# Editing a nanobody against a bacterial DUF977 family protein

The starting design is a 126-residue nanobody that sits against helices and a short strand region of its target, a bacterial DUF977 family protein. Every structure and binding outcome here is computed rather than measured.

Target sequence: MANKSREQKQACVQAIIELTREKGRLTVKEACAELRMCRDTAGRYFQAAVRTGKVIRYGRLGLFRDLRATIDFDLQRFSHRKNPQHNEGMGEG

Starting nanobody: EVQLVESGGGLVQPGGSLRLSCAASGRTISNWILAWYRQAPGKGRELVAGISSGGNTVYADSVKGRFTISRDNAKNTLYLQMNSLRPEDTAVYYCAALDLGLGAGGGSLGDPKTYWGQGTLVTVSS

The predicted pose of the binder on its target:
Amino acid sequence: MANKSREQKQACVQAIIELTREKGRLTVKEACAELRMCRDTAGRYFQAAVRTGKVIRYGRLGLFRDLRATIDFDLQRFSHRKNPQHNEGMGEG
Amino acid sequence: EVQLVESGGGLVQPGGSLRLSCAASGRTISNWILAWYRQAPGKGRELVAGISSGGNTVYADSVKGRFTISRDNAKNTLYLQMNSLRPEDTAVYYCAALDLGLGAGGGSLGDPKTYWGQGTLVTVSS
Repeated sequence: MANKSREQKQACVQAIIELTREKGRLTVKEACAELRMCRDTAGRYFQAAVRTGKVIRYGRLGLFRDLRATIDFDLQRFSHRKNPQHNEGMGEG
Repeated sequence: EVQLVESGGGLVQPGGSLRLSCAASGRTISNWILAWYRQAPGKGRELVAGISSGGNTVYADSVKGRFTISRDNAKNTLYLQMNSLRPEDTAVYYCAALDLGLGAGGGSLGDPKTYWGQGTLVTVSS
């Protein structure tokens, strides 16, 4: 049973925001490991962090530092797919 | 089903202007992140501009001051105004719409998904 005060909860949310800014992207798994919390707690703190407007949540992909980090990640995710079009030329499907 | 349809591409002289449009259908995209990408021949796809649901924007350094991204949520449409065009801007331009997979409270509802248009060719040449 967690008996965190309001101040302790706010500090955890702020730590999540700071980690997200430092890393560019923070997953729930990373938050659990770094801040020693369970997944349900991290999920609630992610929601609180998003409500501050200081980070962007991209579904299960995690929290992102800002709009640019979100867009860059999305582009990289598609560019590193196994069949990048400009690299294949006449490749098989 | 969500579809994105680009228009407004074409051949233009250096220094000219074009306005690209991307009309979305199937779902309202007002809460999504929207972006323009481009791909020149023989190169990877790169970000041109992005816009959040709240109207915050980002631009590639190469287009800052020349291009303006905007959205009209009532028309479910994304725009890119391109001024002072250069030969280096020659590319196929793609719009993208990013469904963040979130509910109203910021909780995860599912996997995020990106929708892409088919692209519109912009050629900047004398």

Numbering runs sequentially along each chain, with no antibody scheme. The nanobody's Ile33 (CDR1), Ser52 and Val58 (CDR2), and framework Tyr37, Arg45 and Leu47 cover a helical stretch from target Leu67 to Leu75. CDR3 lies along target Arg57 to Leu61 and reaches target Asp74 and Phe78.

Each mutant is made from the baseline, the best design so far. Edited residues always belong to the nanobody.

1. Problem: Ser52 in CDR2 rests on target Leu67, while in CDR3 Gly101 grazes target Gly59 and Leu102 lies against target Arg57. Suppose Ser52 to Asn, Gly101 to Glu and Leu102 to Asp are introduced. What happens to predicted binding? Solution: It weakens greatly. The mutant has no reliable placement on the target. Two new acids near the strand may be costly to shield from water, but no edit is tested alone.

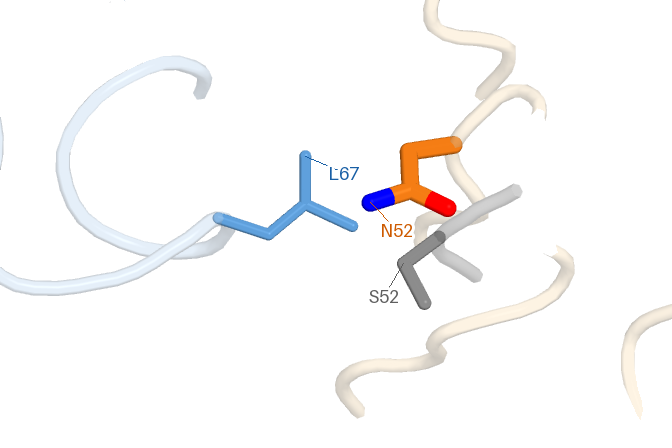
Ser52 to Asn beside target Leu67, with the old side chain gray, the new one orange and the target blue. Each close-up shows one of several predicted models, with close polar atoms joined by dashes; the text follows the consensus of the predictions, so the two can differ.

2. Problem: Asn56 in CDR2 brushes target Leu67, and Pro112 in CDR3 sits against target Tyr58 and Leu61. Is the predicted effect of Asn56 to Gly with Pro112 to Gly positive, negative or null? Solution: Strongly negative. No dependable complex emerges. Glycine in place of proline removes a packing surface and probably loosens the loop.

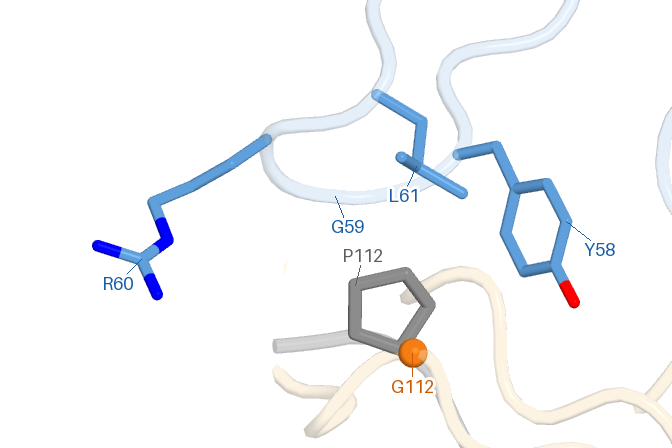
Pro112 to Gly, overlaid on the baseline pose, with target Tyr58, Gly59, Arg60 and Leu61.

3. Problem: Trp32 in CDR1 and Gly54 in CDR2 have no lasting target contact, whereas Pro112 meets target Tyr58 and Leu61. Going by the prediction, would you regret ordering Trp32 to Phe, Gly54 to Asn and Pro112 to Gly? Solution: Probably; modelled binding gets worse. The placement is again uncertain. Two weaker mutants now share the loss of Pro112, which suggests that its ring matters.

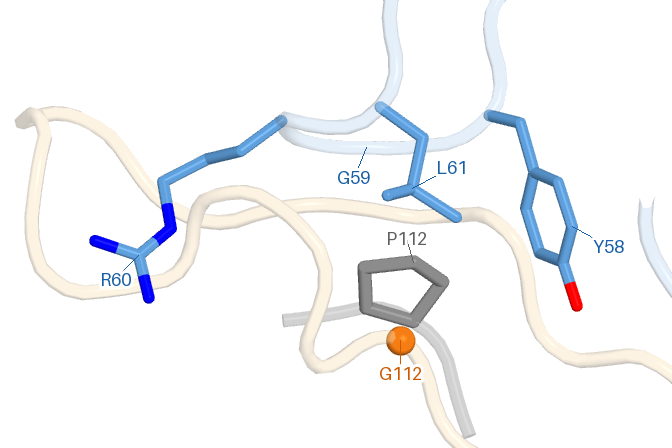
Pro112 to Gly, laid onto the baseline pose near target Tyr58 through Leu61.

4. Problem: Gly50 in CDR2 lightly touches target Leu67 and Ile71, and Gly105 in CDR3 skims target Gln47 and Arg51. Is Gly50 to Tyr with Gly105 to Val predicted to be deleterious? Solution: Yes, severely. The nanobody finds no convincing position. A tyrosine ring may not fit where glycine lets the helix come close.

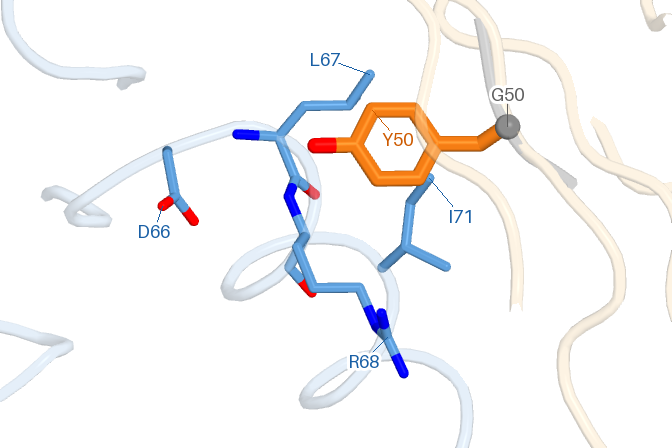
Gly50 to Tyr, overlaid on the baseline pose, with target Leu67, Arg68 and Ile71.

5. Problem: Ile33 in CDR1 nestles among target Leu67, Thr70 and Ile71, and Leu102 leans on target Arg57. True or false: Ile33 to Val with Leu102 to Gly would outperform the baseline. Solution: False; it is predicted to underperform. Its contacts cannot be read reliably. Both edits trim nonpolar side chains, so lost packing is a plausible cause.

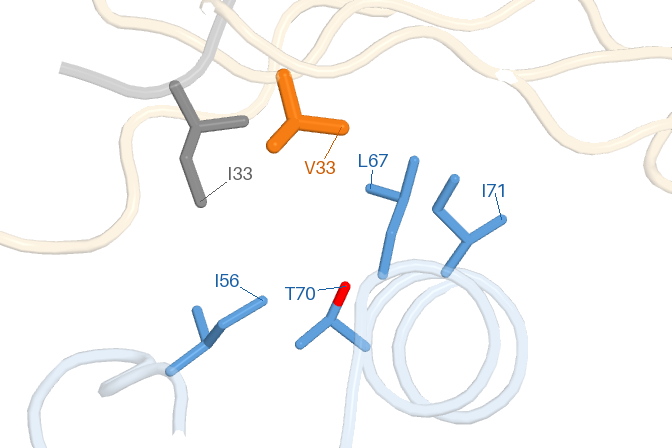
Ile33 to Val among target Ile56, Leu67, Thr70 and Ile71.

6. Problem: Neither Asn31 in CDR1 nor Leu109 in CDR3 touches the target consistently. Suppose Asn31 to Thr and Leu109 to Ile are introduced. What happens to binding? Solution: It is predicted to improve, and both edits enter the baseline. Neither new residue makes steady contact. Elsewhere, the backbone of nanobody Gly105 gains a hydrogen bond to target Arg51, and nanobody Arg45 leaves target Leu75. The contacts do not clearly explain the gain.

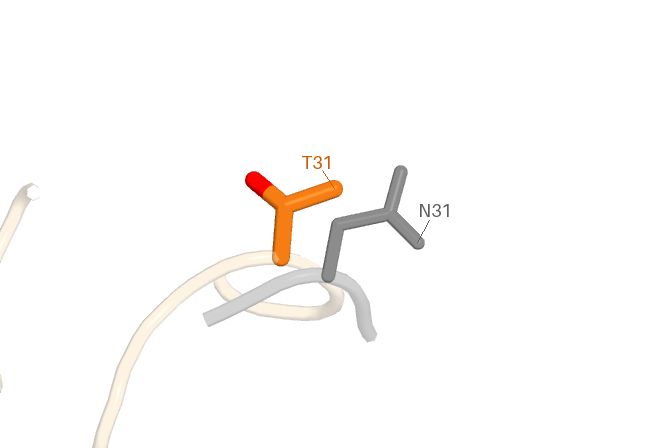
Asn31 to Thr, with no target residue close enough to draw.

7. Problem: In CDR3, Gly107 grazes target Gln47 and Arg57, and Ser108 rests on target Gly59. Is the predicted effect of Gly107 to Arg with Ser108 to Ala positive, negative or null? Solution: Positive, and both edits are carried forward. Arg107 keeps the same light contacts, while Ala108 fits against target Arg57, Gly59 and Arg60. Nanobody Gly110 gains a backbone-to-backbone hydrogen bond with target Arg60, although Gly105 loses its bond to target Arg51 and Pro112 its packing on target Gly59. A small nonpolar residue at 108 may seat the loop more snugly.

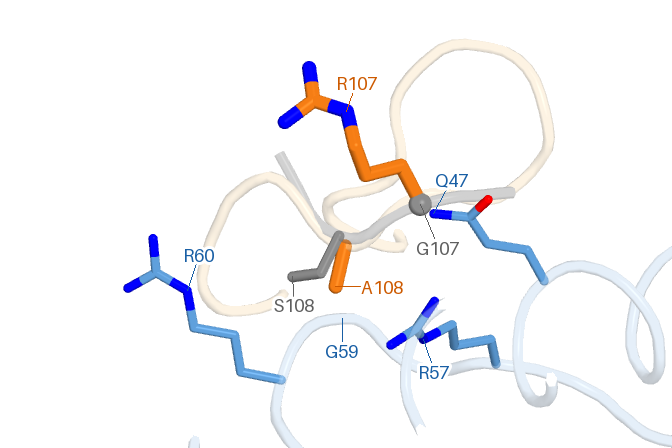
Ser108 to Ala and Gly107 to Arg with target Gln47, Arg57, Gly59 and Arg60.

8. Problem: In CDR3, Leu98 presses on target Tyr58 and Asp74, Gly110 bonds to the backbone of target Arg60, and Lys113 brushes target Asn87 and Glu88. Would you regret ordering Leu98 to Asn, Gly110 to Glu and Lys113 to Tyr? Solution: Probably; predicted binding gets far worse. There is no trustworthy bound arrangement. Polar asparagine likely suits the target tyrosine less well than leucine does, and the other edits may add to the harm.

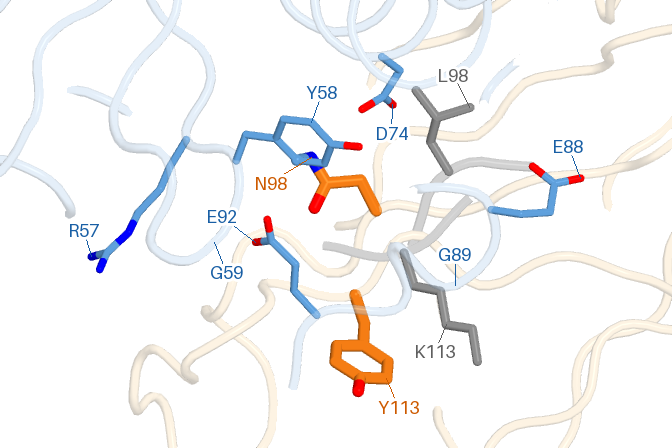
Leu98 to Asn and Lys113 to Tyr with target residues including Tyr58, Asp74 and Glu88.

9. Problem: Three CDR3 residues make only glancing contact: Arg107 with target Gln47 and Arg57, Ile109 with target Arg60, and Lys113 with target Asn87 and Glu88. Are Arg107 to Ser, Ile109 to Gly and Lys113 to Tyr together deleterious? Solution: Yes, predicted binding falls sharply. The placement becomes unreliable, which such faint contacts do not explain. These residues may help shape the loop.

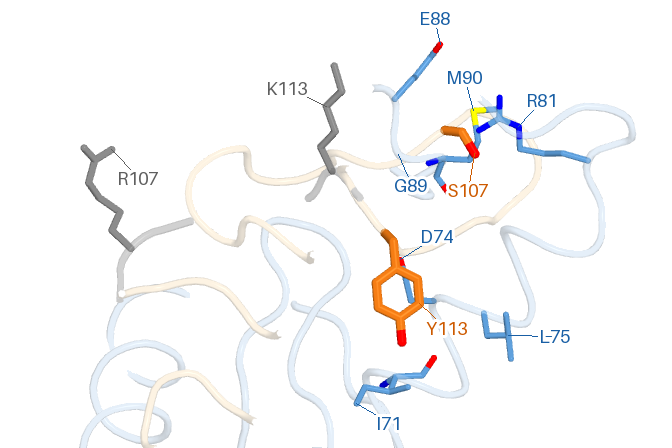
Lys113 to Tyr and Arg107 to Ser, overlaid on the baseline pose, with target residues including Asp74, Arg81 and Glu88.

10. Problem: Gly105 skims target Gln47 and Arg51, while Arg107 and Lys113 make the light contacts just described. True or false: Gly105 to His, Arg107 to Asn and Lys113 to Tyr would outperform the baseline. Solution: False; the mutant is predicted to fall far short, with no settled position. Tyrosine at 113 recurs in three large losses, making it suspect, though it never appears alone.

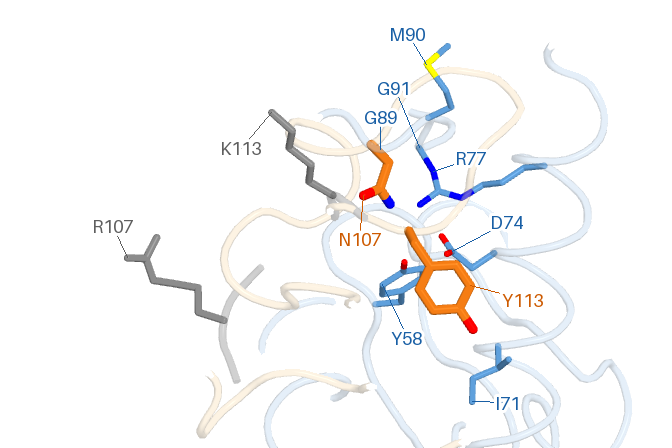
Lys113 to Tyr and Arg107 to Asn, overlaid on the baseline pose, with target residues including Tyr58, Asp74 and Arg77.

11. Problem: Leu100 in CDR3 lies on target Tyr58 and shares a backbone hydrogen bond with target Gly59; Lys113 just reaches target Asn87 and Glu88. Suppose Leu100 to Asp and Lys113 to Gln are introduced. What happens to binding? Solution: It is expected to weaken. Asp100 keeps both contacts, and Gln113 has no lasting partner. Nanobody Ile33 leaves target Thr70, and nanobody Gly106 and Thr114 lose hydrogen bonds to target Arg57 and Tyr58, respectively. A charge against the aromatic ring may unsettle the wider fit.

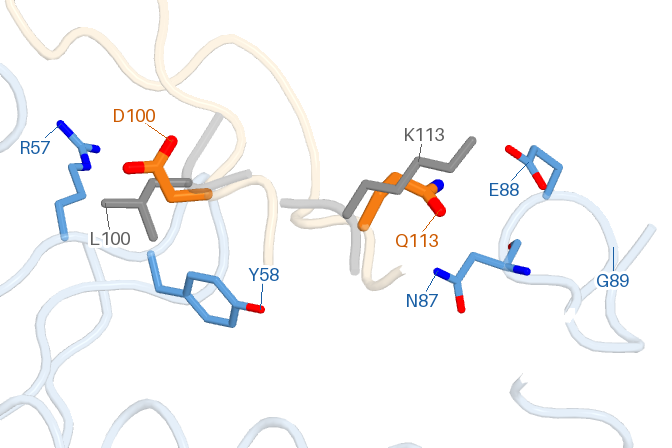
Leu100 to Asp and Lys113 to Gln with target Arg57, Tyr58, Asn87 and Glu88.

12. Problem: Gly105 lightly meets target Gln47 and Arg51, and Gly110 bonds to the backbone of target Arg60. Is the predicted effect of Gly105 to Ala with Gly110 to Asn positive, negative or null? Solution: Negative. Ala105 keeps its light contacts and nanobody Pro112 regains target Gly59, but Asn110 loses the hydrogen bond and only brushes target Gly59 and Arg60. Glycine may permit the backbone shape that this bond needs.

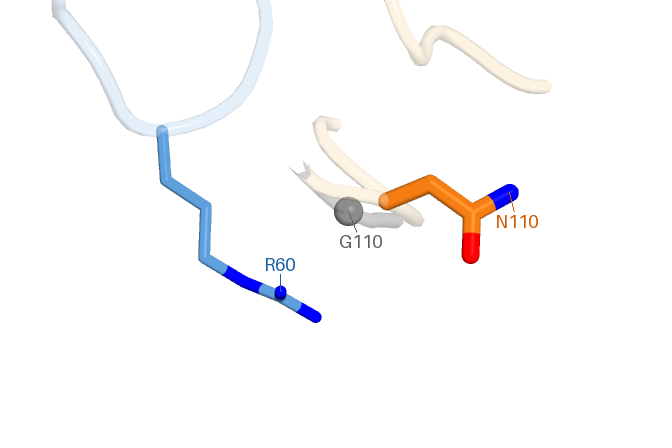
Gly110 to Asn beside target Arg60.

13. Problem: Gly50 grazes target Leu67 and Ile71, Gly101 grazes target Gly59, and Arg107 skims target Gln47 and Arg57. Would you regret ordering Gly50 to Ile, Gly101 to Gln and Arg107 to Ser? Solution: Probably; computed binding gets much worse. No clear binding mode remains. Both bulky replacements at 50 accompany large losses, consistent with crowding against the helix, although other edits are present each time.

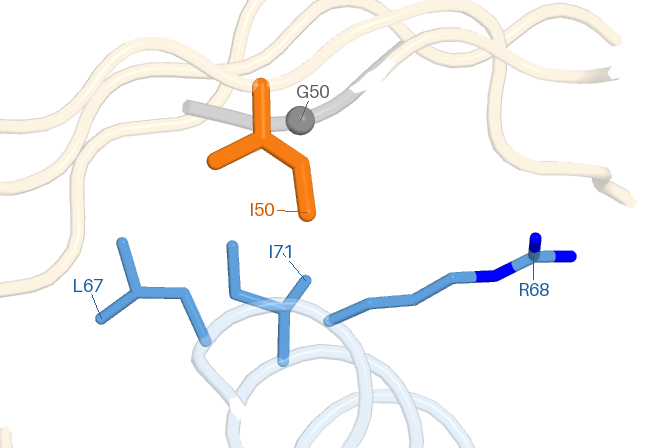
Gly50 to Ile with target Leu67, Arg68 and Ile71.

14. Problem: In CDR2, Gly54 has no regular target partner and Asn56 just touches target Leu67. Is Gly54 to Asn with Asn56 to Asp deleterious? Solution: No, it is predicted to be about neutral, and the baseline stays as it is. Contacts at both positions are unchanged, while nanobody Gly105 regains its hydrogen bond to target Arg51. This edge of the interface seems to tolerate these polar side chains.

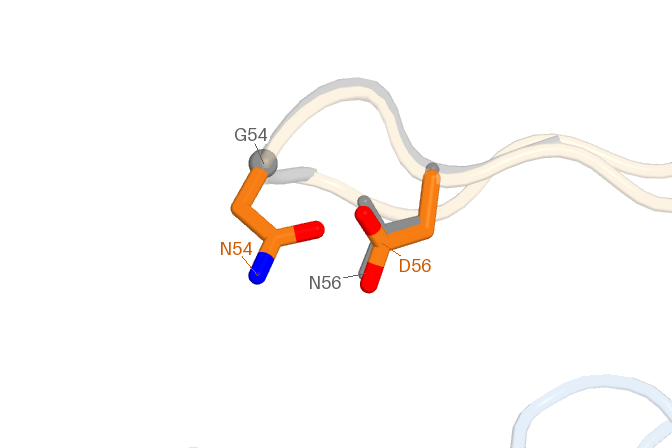
Asn56 to Asp and Gly54 to Asn, with no target residue near enough to show.

15. Problem: Leu98 sits against target Tyr58 and Asp74, and Arg107 brushes target Gln47 and Arg57. True or false: Leu98 to Pro with Arg107 to Tyr would outperform the baseline. Solution: False; it is predicted to underperform by a wide margin. The complex is poorly defined. Proline removes leucine's reach and a backbone hydrogen-bond donor, which may distort the base of CDR3; Tyr107 could also contribute.

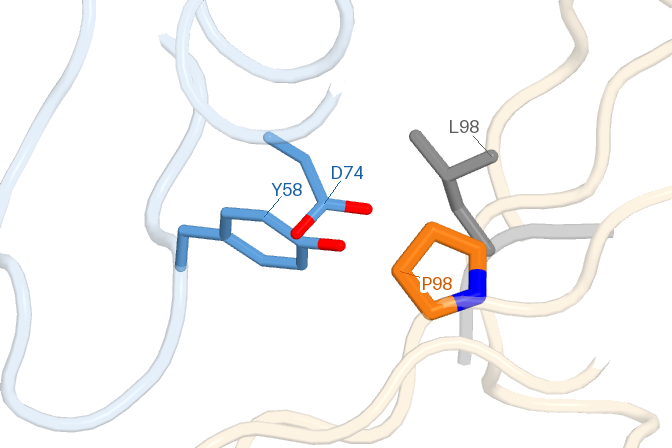
Leu98 to Pro with target Tyr58 and Asp74.

16. Problem: Trp32 has no consistent target contact, Asn56 skims target Leu67, and Gly101 skims target Gly59. Suppose Trp32 to Asp, Asn56 to Asp and Gly101 to Ser are introduced. What happens to binding? Solution: It is predicted to improve, and all three edits join the baseline. Their own contacts are unchanged, but nanobody Pro112 now packs against target Gly59, and Thr114 against target Asp74. The added acids might complement this arginine-rich site at a distance, or serine might steady CDR3. Asp56 also appears in a neutral mutant, which hints at a role for the other two edits.

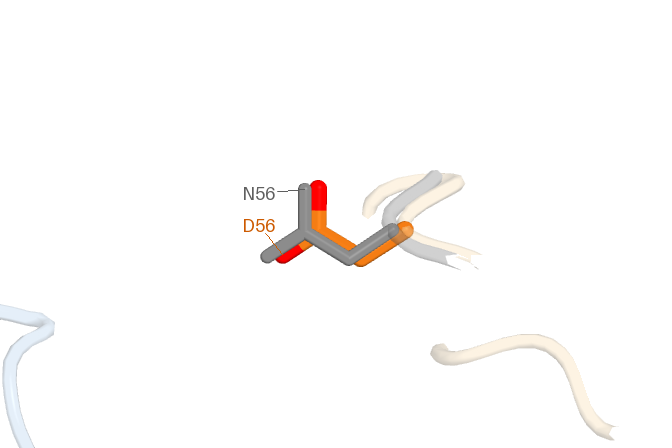
Asn56 to Asp, with no target residue within drawing range.

17. Problem: In CDR3, Asp99 grazes target Tyr58, and Gly106 lightly meets target Gln47, Val50 and Arg57. Is the predicted effect of Asp99 to Lys with Gly106 to Glu positive, negative or null? Solution: Strongly negative. Lys99 still grazes target Tyr58, but Glu106 now lies by target Asp40, Gly43 and Arg44. Nanobody Pro112 and Thr114 lose their newly gained packing. The loop appears displaced, perhaps by the added bulk at 106 or the reversed charge at 99.

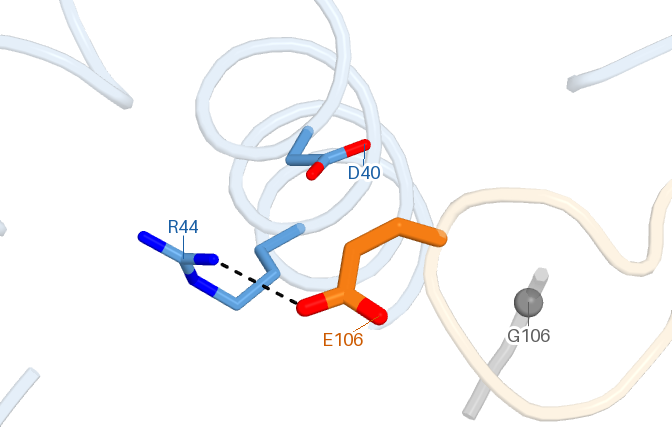
Gly106 to Glu with target Asp40 and Arg44, the baseline nanobody laid onto the mutant's pose.

18. Problem: Leu100 rests on target Tyr58 and bonds to the backbone of target Gly59. Ala108 fits against target Arg57, Gly59 and Arg60, and Gly110 bonds to the backbone of target Arg60. Would you regret ordering Leu100 to Phe, Ala108 to Glu and Gly110 to Gln? Solution: Probably; predicted binding drops steeply. Phe100 contacts target Tyr58, Thr70 and Asp74, but both backbone bonds vanish, and Glu108 and Gln110 have no steady partners. Nanobody Ile33, Leu102 and Pro112 also lose target Thr70, Arg57 and Gly59, respectively. The larger side chains probably pry CDR3 off the strand.

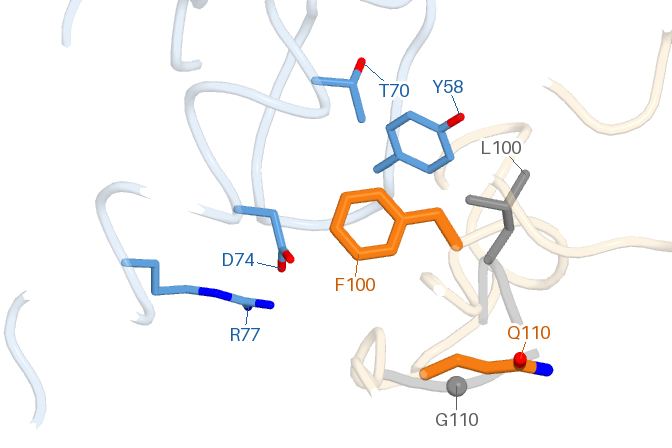
Leu100 to Phe and Gly110 to Gln with target Tyr58, Thr70, Asp74 and Arg77, the baseline nanobody laid onto the mutant's pose.

19. Problem: Ser52 lies against target Leu67, and Leu98 against target Tyr58 and Asp74. Is Ser52 to Trp with Leu98 to Ala deleterious? Solution: Yes, it is predicted to be highly deleterious. The mutant cannot be placed with confidence. Tryptophan may crowd the helix while alanine leaves a gap beside target Tyr58.

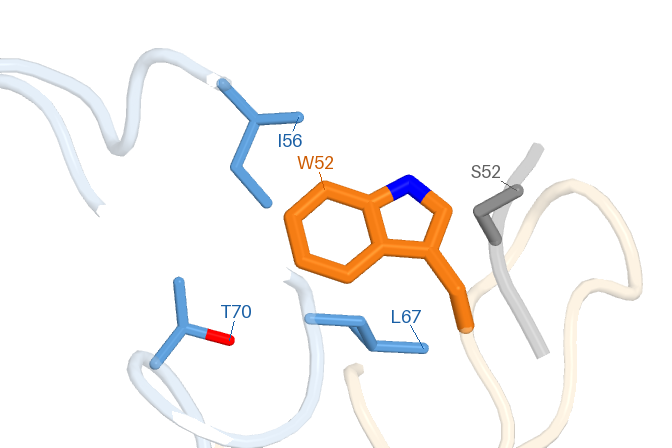
Ser52 to Trp with target Ile56, Leu67 and Thr70.

The best design overall is mutant 16, predicted to bind far better than the start and with a confidently modelled interface. It carries Asn31 to Thr, Trp32 to Asp, Asn56 to Asp, Gly101 to Ser, Gly107 to Arg, Ser108 to Ala and Leu109 to Ile.

Final nanobody: EVQLVESGGGLVQPGGSLRLSCAASGRTISTDILAWYRQAPGKGRELVAGISSGGDTVYADSVKGRFTISRDNAKNTLYLQMNSLRPEDTAVYYCAALDLSLGAGGRAIGDPKTYWGQGTLVTVSS

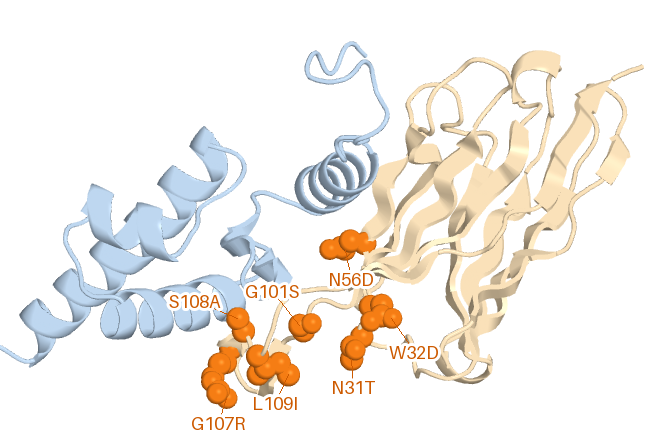
The whole final complex, with the target pale blue, the nanobody pale orange and side chains that differ from the start as orange spheres.

The predictions favor a binder that holds two neighboring surfaces. Against target Leu67, Ile71 and Leu75 on the helix, they favor hydrophobic packing from nanobody Ile33, Tyr37, Leu47 and Val58, with small residues at 50 and 52. Nanobody Trp116 extends this contact to target Phe78.

Along target Arg57 to Leu61, they favor a close-fitting CDR3. Leucines at 98 and 100 cover target Tyr58, Leu102 lies on target Arg57, and small Ala108 and rigid Pro112 flank the strand region. The backbones of Leu100 and Gly110 bond to target Gly59 and Arg60, Thr114 offers a polar group to target Tyr58 and Asp74, and Arg107 rests on target Gln47.

Because every mutant combines edits, advice on any single position is an inference. The predictions disfavor bulk at nanobody positions 50 and 52, replacement of the three CDR3 leucines, Gly110 or Pro112, glutamate at 106 or 108, and tyrosine at 113. The predicted gains come from edits around the rim and a snug fit at 108, with the hydrophobic contacts and backbone pairing at the center preserved.